Side-chain changes in a minibinder against an Alloscardovia omnicolens antidote protein

The target, an addiction module antidote protein: MTNEKVKLIDWNPVDYLDDEETIASYLNEAAQRENPQILLSALGDVARAYGMGKVAKSAHVNRESLYKSLSENGHPSYETVKNVLKALGFTIHIKQIETK

The starting design, a 93-residue minibinder: SIMAEKRKEFEKVVKRFMLFLGAEARSAKNLEEIIDLFIDGFKELKKNHPKIVKLFIGDKEFKKDDLIKEAKKNGVKSKKELLDLLQKLLLNN

Modelled complex:
Amino acid sequence: MTNEKVKLIDWNPVDYLDDEETIASYLNEAAQRENPQILLSALGDVARAYGMGKVAKSAHVNRESLYKSLSENGHPSYETVKNVLKALGFTIHIKQIETK
Amino acid sequence: SIMAEKRKEFEKVVKRFMLFLGAEARSAKNLEEIIDLFIDGFKELKKNHPKIVKLFIGDKEFKKDDLIKEAKKNGVKSKKELLDLLQKLLLNN
């Protein structure tokens, strides 16, 4: 059971990303993680749920470039991340880190 | 009714929990690691949503060996199947 022949790639977050409150929570939690790739992966999940072609068009980027940028090895510019967030209906809010 | 609205709130909380669990489970090397993530995550779920969790789940604890046995009993062979089983255990309690 635990270590054998597990099909680990068949789960899809798109089935859960169907309301704005959940999507916002998902993105905000991902943004708080130390690994910056977690936010990129979460953006990719949400963009796929929304429609990657629609997101790319709204964000003014090439669709294939967007797929690569939001992958586990992506390195998008801040401008790309900002435009993707706006295309998804989100903006960035800066909060002061709580000191303890 | 009030209970129907609280059930809907509970289902939303569980849906969000399962989303975060599934995202974390992408890096899991086997189903046992997913069970560990579930157990740890459920402790946080109870802490963060104590009233709604107590209303529908009570004081239930999930133990690793019991979850492994349940997965074997249900013939779980994939990440999705395990996550679906775990979600069912939360919702049908």

The site combines helices and loops of the target. In the starting complex, binder helix 1 lies across a hydrophobic patch formed by target Trp11, Pro13, Tyr16, Leu17 and Tyr26, and reaches the target's acidic Asp18, Asp19, Glu21, Glu29 and Asp45. Binder helix 5 also meets target Trp11 and Tyr16, while helices 2 and 4 touch the target's N-terminal stretch. Every structure and binding outcome here is computed rather than measured.

The first trial is Leu19Met, which ranks far below the starting design for predicted binding. Binder Leu19, in helix 1, nestles among target Trp11, Pro13, Tyr16, Leu17 and Tyr26, whereas the methionine variant cannot be placed reliably on the target. Methionine is also hydrophobic, so leucine's compact, branched shape probably matters. The starting design remains the current lead.

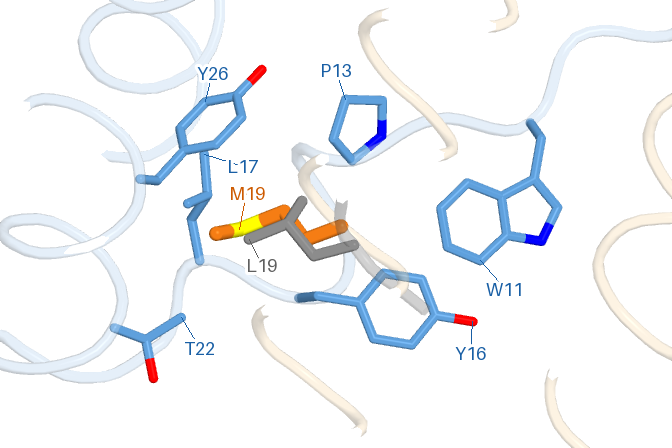
Leu19Met, with the old side chain gray, the new one orange and target residues, including Trp11, Tyr16 and Tyr26, blue. In every panel, a dashed line is a polar contact in that particular model; the text counts only contacts that most of the models share.

In the Lys15Arg variant, predicted recognition of the target is poorer than in the current lead. Binder Lys15, in helix 1, rests against target Tyr16 and forms salt bridges with Asp18 and Asp19. Arginine keeps target Tyr16 and Asp18 and hydrogen-bonds to the Asp15 backbone, but loses Asp19. The binder shifts, and its Met18 leaves target Tyr16. Positive charge alone seems insufficient, and lysine stays.

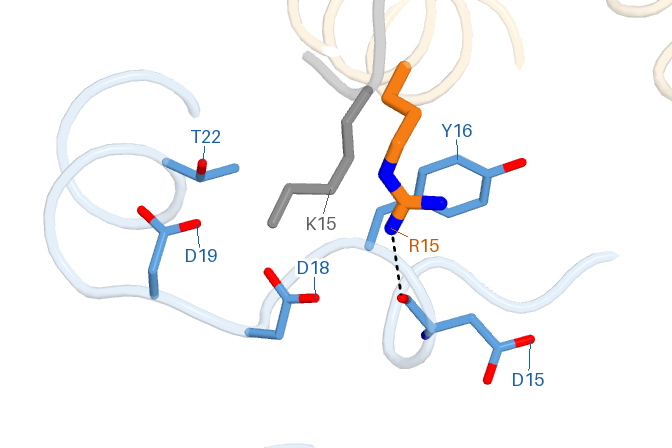
Lys15Arg beside target Asp15, Tyr16, Asp18 and Asp19.

Leu19Phe is predicted to make a far looser binder than the current lead. No dependable arrangement of the complex emerges, so there are no new contacts to read. A rigid ring may be too bulky for the space leucine fills between target Trp11 and Tyr26. The change is dropped.

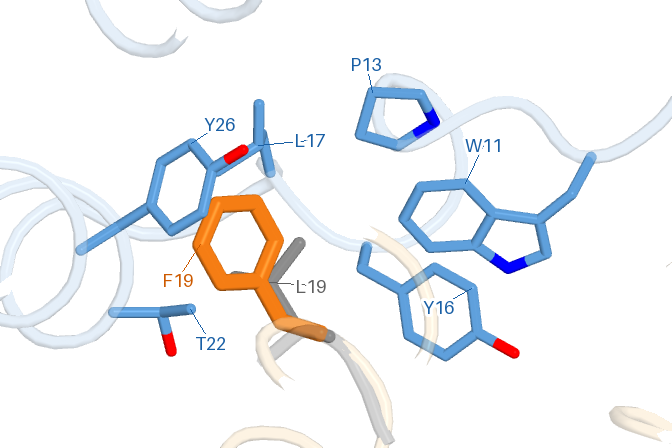
Leu19Phe, overlaid on the earlier design's pose, with target Trp11, Pro13, Tyr16 and Tyr26.

With Arg16Ile, the binder is expected to bind more readily than the current lead. In helix 1, binder Arg16 pairs with target Glu21 and lies along Thr22 and Ser25. Isoleucine gives up Glu21, keeps Thr22 and Ser25, and reaches target Tyr26. Binder Lys12, Lys15 and Phe20 gain packing against target Glu21, Thr22 and Ile38 respectively, although binder Ala23 leaves target Tyr26. Close nonpolar packing appears to outweigh the salt bridge. This variant becomes the current lead.

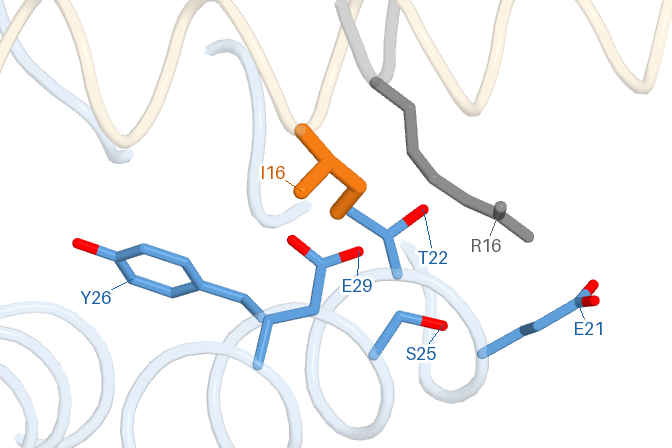
Arg16Ile beside target Glu21, Thr22, Ser25 and Tyr26.

Bearing Asn48Arg, the binder has about the same predicted binding strength as the current lead. Binder Asn48, in helix 2, has no lasting partner on the target. Arginine forms a salt bridge with target Glu29 but sits near the positive Arg33, so attraction and repulsion may cancel. Binder Lys79 also comes against target Trp11. The change is not kept.

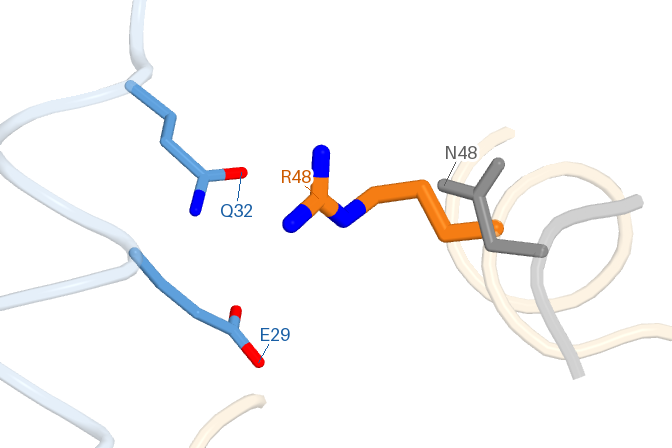
Asn48Arg beside target Glu29 and Gln32.

Benchmarked against the current lead, Lys15Met ranks far lower for predicted binding. Methionine still touches target Tyr16 but loses Thr22 and the salt bridges to Asp18 and Asp19. Binder Met18 again leaves target Tyr16, while binder Lys80 meets target Asp10. Alongside the milder loss with arginine, this suggests that the position needs both positive charge and lysine's geometry. Lysine is retained.

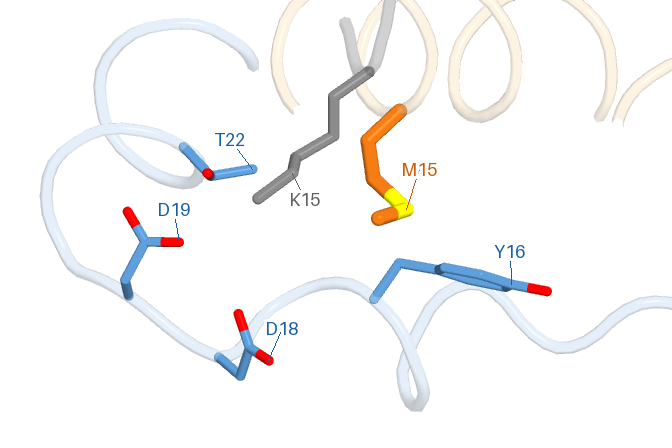
Lys15Met beside target Tyr16, Asp18, Asp19 and Thr22.

In the Arg26Glu variant, modelled recognition is poorer than in the current lead. Binder Arg26, in helix 1, hydrogen-bonds to target Ser41 and pairs with Asp45, despite the target's nearby Arg48. Glutamate holds no consistent contact, plausibly because Asp45 repels it, and binder Leu19 loses target Trp11. Arginine stays.

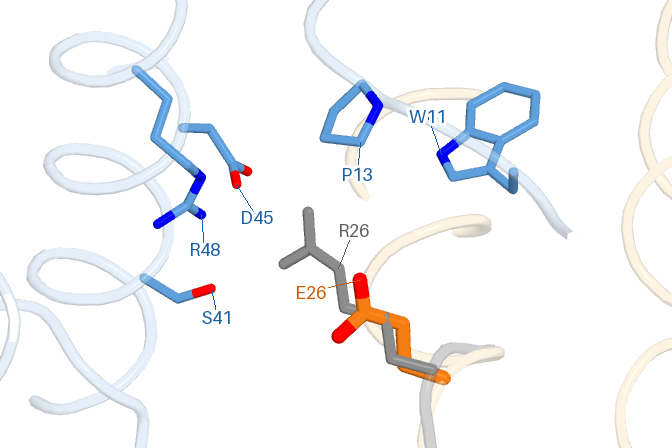
Arg26Glu beside target Ser41, Asp45 and Arg48.

Gly22Trp is expected to loosen binding greatly relative to the current lead. Binder Gly22, in helix 1, only grazes target Trp11. Tryptophan presses against that ring, but the binder moves, and its Met18 and Gln87 both lose target Tyr16. The added bulk probably pries the neighbouring surfaces apart, and the change is set aside.

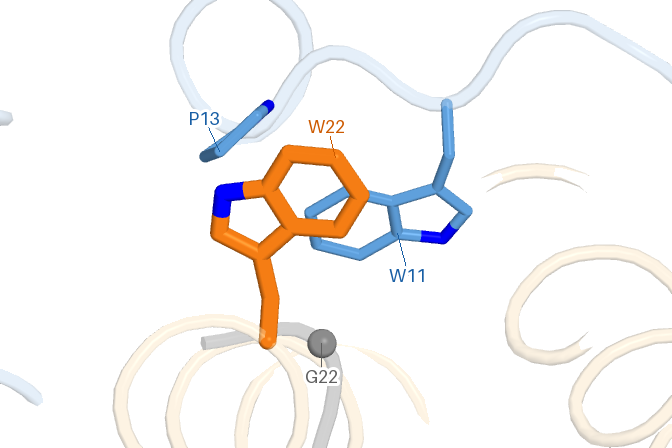
Gly22Trp beside target Trp11 and Pro13.

With Phe20His, the binder is predicted to bind far less readily than the current lead. Binder Phe20, in helix 1, covers target Tyr26, Glu29, Ala30, Arg33 and Ile38. Histidine adds a hydrogen bond to Glu29 but loses Arg33 and Ile38. Binder Ile16 leaves target Tyr26, and target Tyr16 trades packing with binder Met18 and Gln87 for a hydrogen bond with binder Asp84. Polar bonds seem a poor substitute for nonpolar coverage here, and the lead is unchanged.

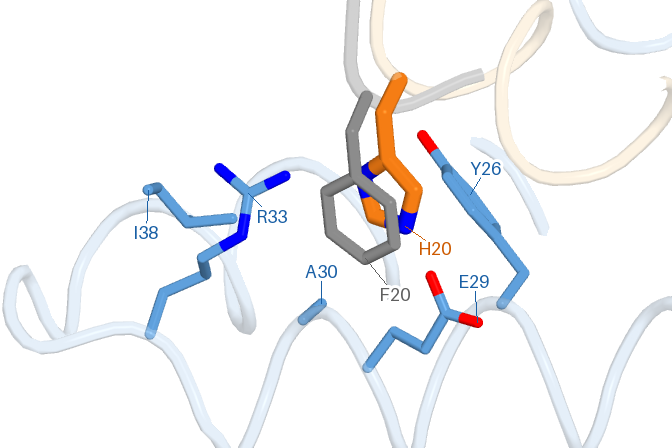
Phe20His beside target Tyr26, Glu29, Ala30, Arg33 and Ile38.

Bearing Gln87Glu, the binder roughly matches the current lead in computed binding strength. At this helix 5 position, both side chains lean on target Tyr16 and hydrogen-bond to it, probably because they are similar in size and both can accept a bond from its hydroxyl. Binder Lys80 gains target Asp10, while binder Leu19 loses target Trp11. Glutamine is kept.

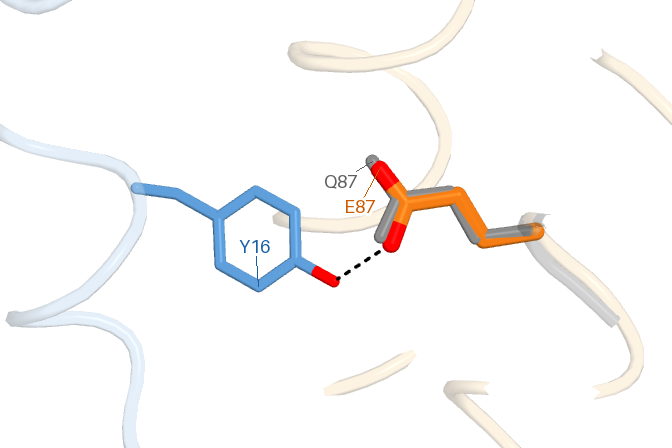
Gln87Glu beside target Tyr16.

Set against the current lead, Leu19Tyr ranks far lower for predicted binding. Tyrosine retains target Trp11, Pro13 and Tyr26 but loses Tyr16 and Leu17. The binder settles differently: its Ile16 gains target Glu29, but its Lys15 loses target Tyr16 and Asp19, and its Met18 also leaves Tyr16. As with phenylalanine, the ring appears too large for the space. Leucine stays.

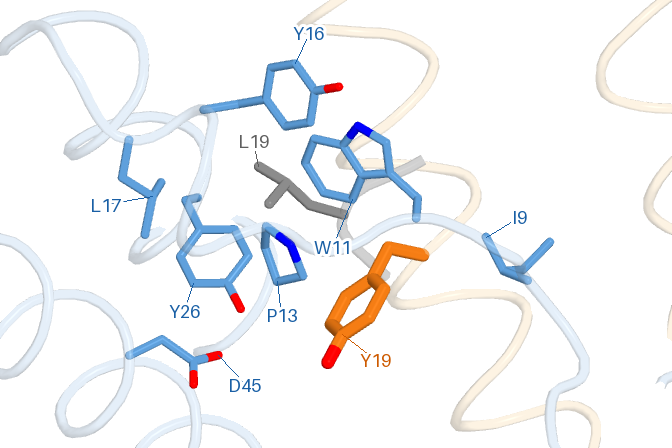
Leu19Tyr among target Trp11, Pro13, Tyr16, Leu17 and Tyr26.

In the Phe20Ile variant, predicted recognition is better than in the current lead. Isoleucine keeps target Tyr26, Glu29, Ala30 and Arg33, giving up Ile38. Binder Ile16 now reaches target Glu29 and binder Glu24 forms a salt bridge with target Arg33, though binder Met18 leaves target Tyr16. Together with the histidine result, this suggests that nonpolar character matters more than a ring, and that a smaller hydrophobe lets its neighbours approach. The variant becomes the current lead, carrying Arg16Ile/Phe20Ile.

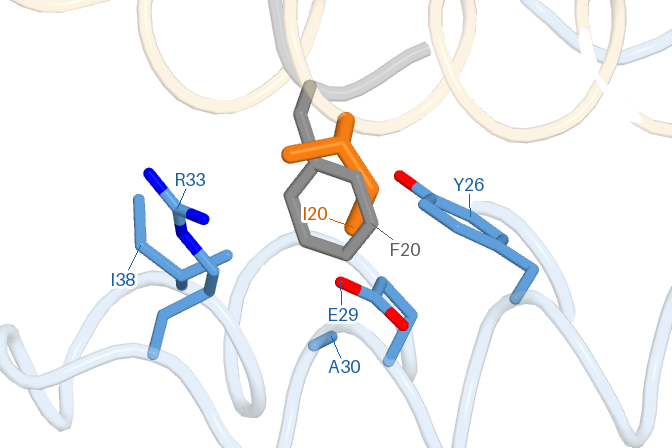
Phe20Ile beside target Tyr26, Glu29, Ala30, Arg33 and Ile38.

Gly22Pro is predicted to give a much looser binder than the current lead. Proline makes fuller contact with target Trp11 than glycine does, and the complex rearranges. Binder Met18 gains target Trp11, but binder Ile16 loses target Thr22 and binder Leu19 loses target Leu17. Binder Arg26 swaps its salt bridge with target Asp45 for a hydrogen bond to Ser41. Like tryptophan, proline probably crowds this spot, and it may also distort helix 1. Glycine remains.

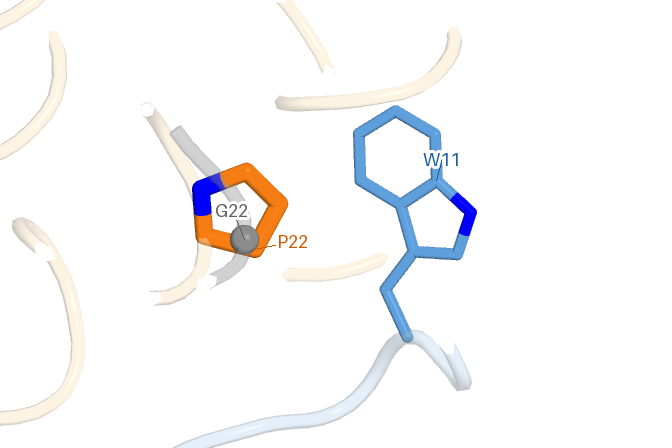
Gly22Pro beside target Trp11.

With Lys88Tyr, the binder is expected to bind far more readily than the current lead. Binder Lys88, in helix 5, makes no persistent target contact, whereas tyrosine lies against Val6 in the target's N-terminal stretch. The binder repositions, and its Asn74 touches Val6 and hydrogen-bonds to that residue's backbone. Binder Met18 gains target Trp11, while binder Leu19 loses target Tyr16. The ring plausibly offers this target loop a nonpolar surface to settle on. The change joins the current lead.

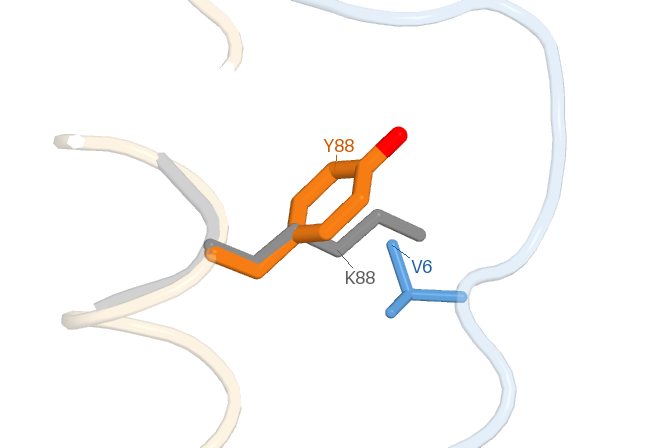
Lys88Tyr beside target Val6, with the old binder overlaid on the new pose.

Bearing Leu19Asp, the binder is predicted to bind far less strongly than the current lead. Leucine here contacts target Trp11, Pro13, Leu17 and Tyr26, and its backbone hydrogen-bonds to Tyr26. The aspartate variant yields no trustworthy placement, so contacts cannot explain the result, but burying a charge in this hydrophobic patch is probably costly. The change is dropped.

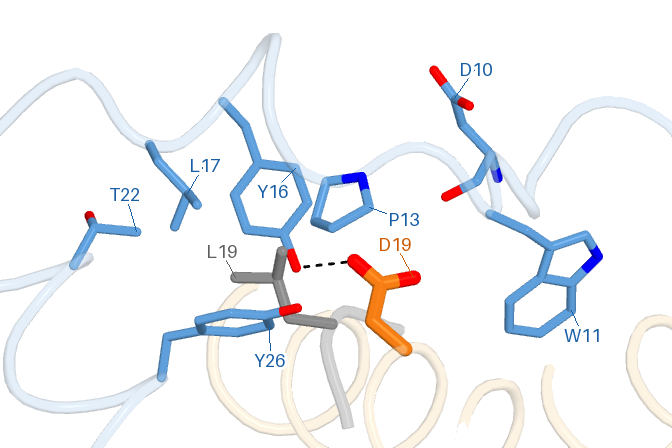
Leu19Asp with target Trp11, Pro13, Leu17 and Tyr26.

Benchmarked against the current lead, Arg26Lys ranks about equally for predicted binding. Lysine preserves the salt bridge to target Asp45, the contact with Glu72 and the closeness to Arg48. It also touches target Ser41 and hydrogen-bonds to its backbone. Given the loss with glutamate, positive charge seems to be the main requirement. Arginine is kept.

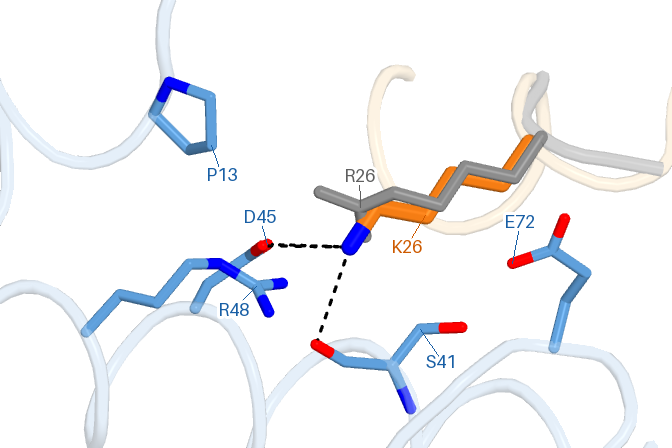
Arg26Lys beside target Ser41, Asp45, Arg48 and Glu72.

The best design overall is Arg16Ile/Phe20Ile/Lys88Tyr, which ranks far above the start for predicted binding and has a confidently modelled interface.

Its sequence: SIMAEKRKEFEKVVKIFMLILGAEARSAKNLEEIIDLFIDGFKELKKNHPKIVKLFIGDKEFKKDDLIKEAKKNGVKSKKELLDLLQYLLLNN

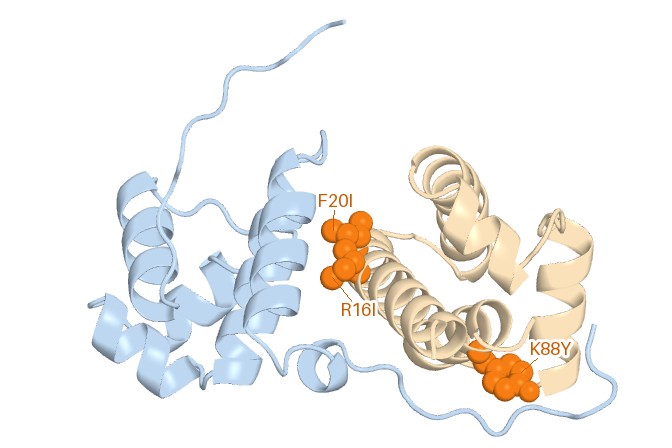
The whole final complex, with the target pale blue, the binder pale orange and the Arg16Ile/Phe20Ile/Lys88Tyr side chains as orange spheres.

The predictions favor a binder whose helix 1 presents compact, branched hydrophobes: leucine at 19 among target Trp11, Pro13, Leu17 and Tyr26, and isoleucines at 16 and 20 along the target surface from Thr22 to Arg33. Glycine at binder position 22 appears to leave room for target Trp11. Around this core, they favor lysine at binder position 15, facing target Asp19, and arginine or lysine at 26, facing target Asp45. On binder helix 5, glutamine or glutamate at 87 suits target Tyr16, and tyrosine at 88 engages target Val6.

The binder changes that the predictions disfavor are methionine, an aromatic ring or an acid at 19, histidine at 20, tryptophan or proline at 22, methionine or arginine at 15, and a negative charge at 26. An extra salt bridge from binder position 48, close to target Arg33, brings no predicted benefit.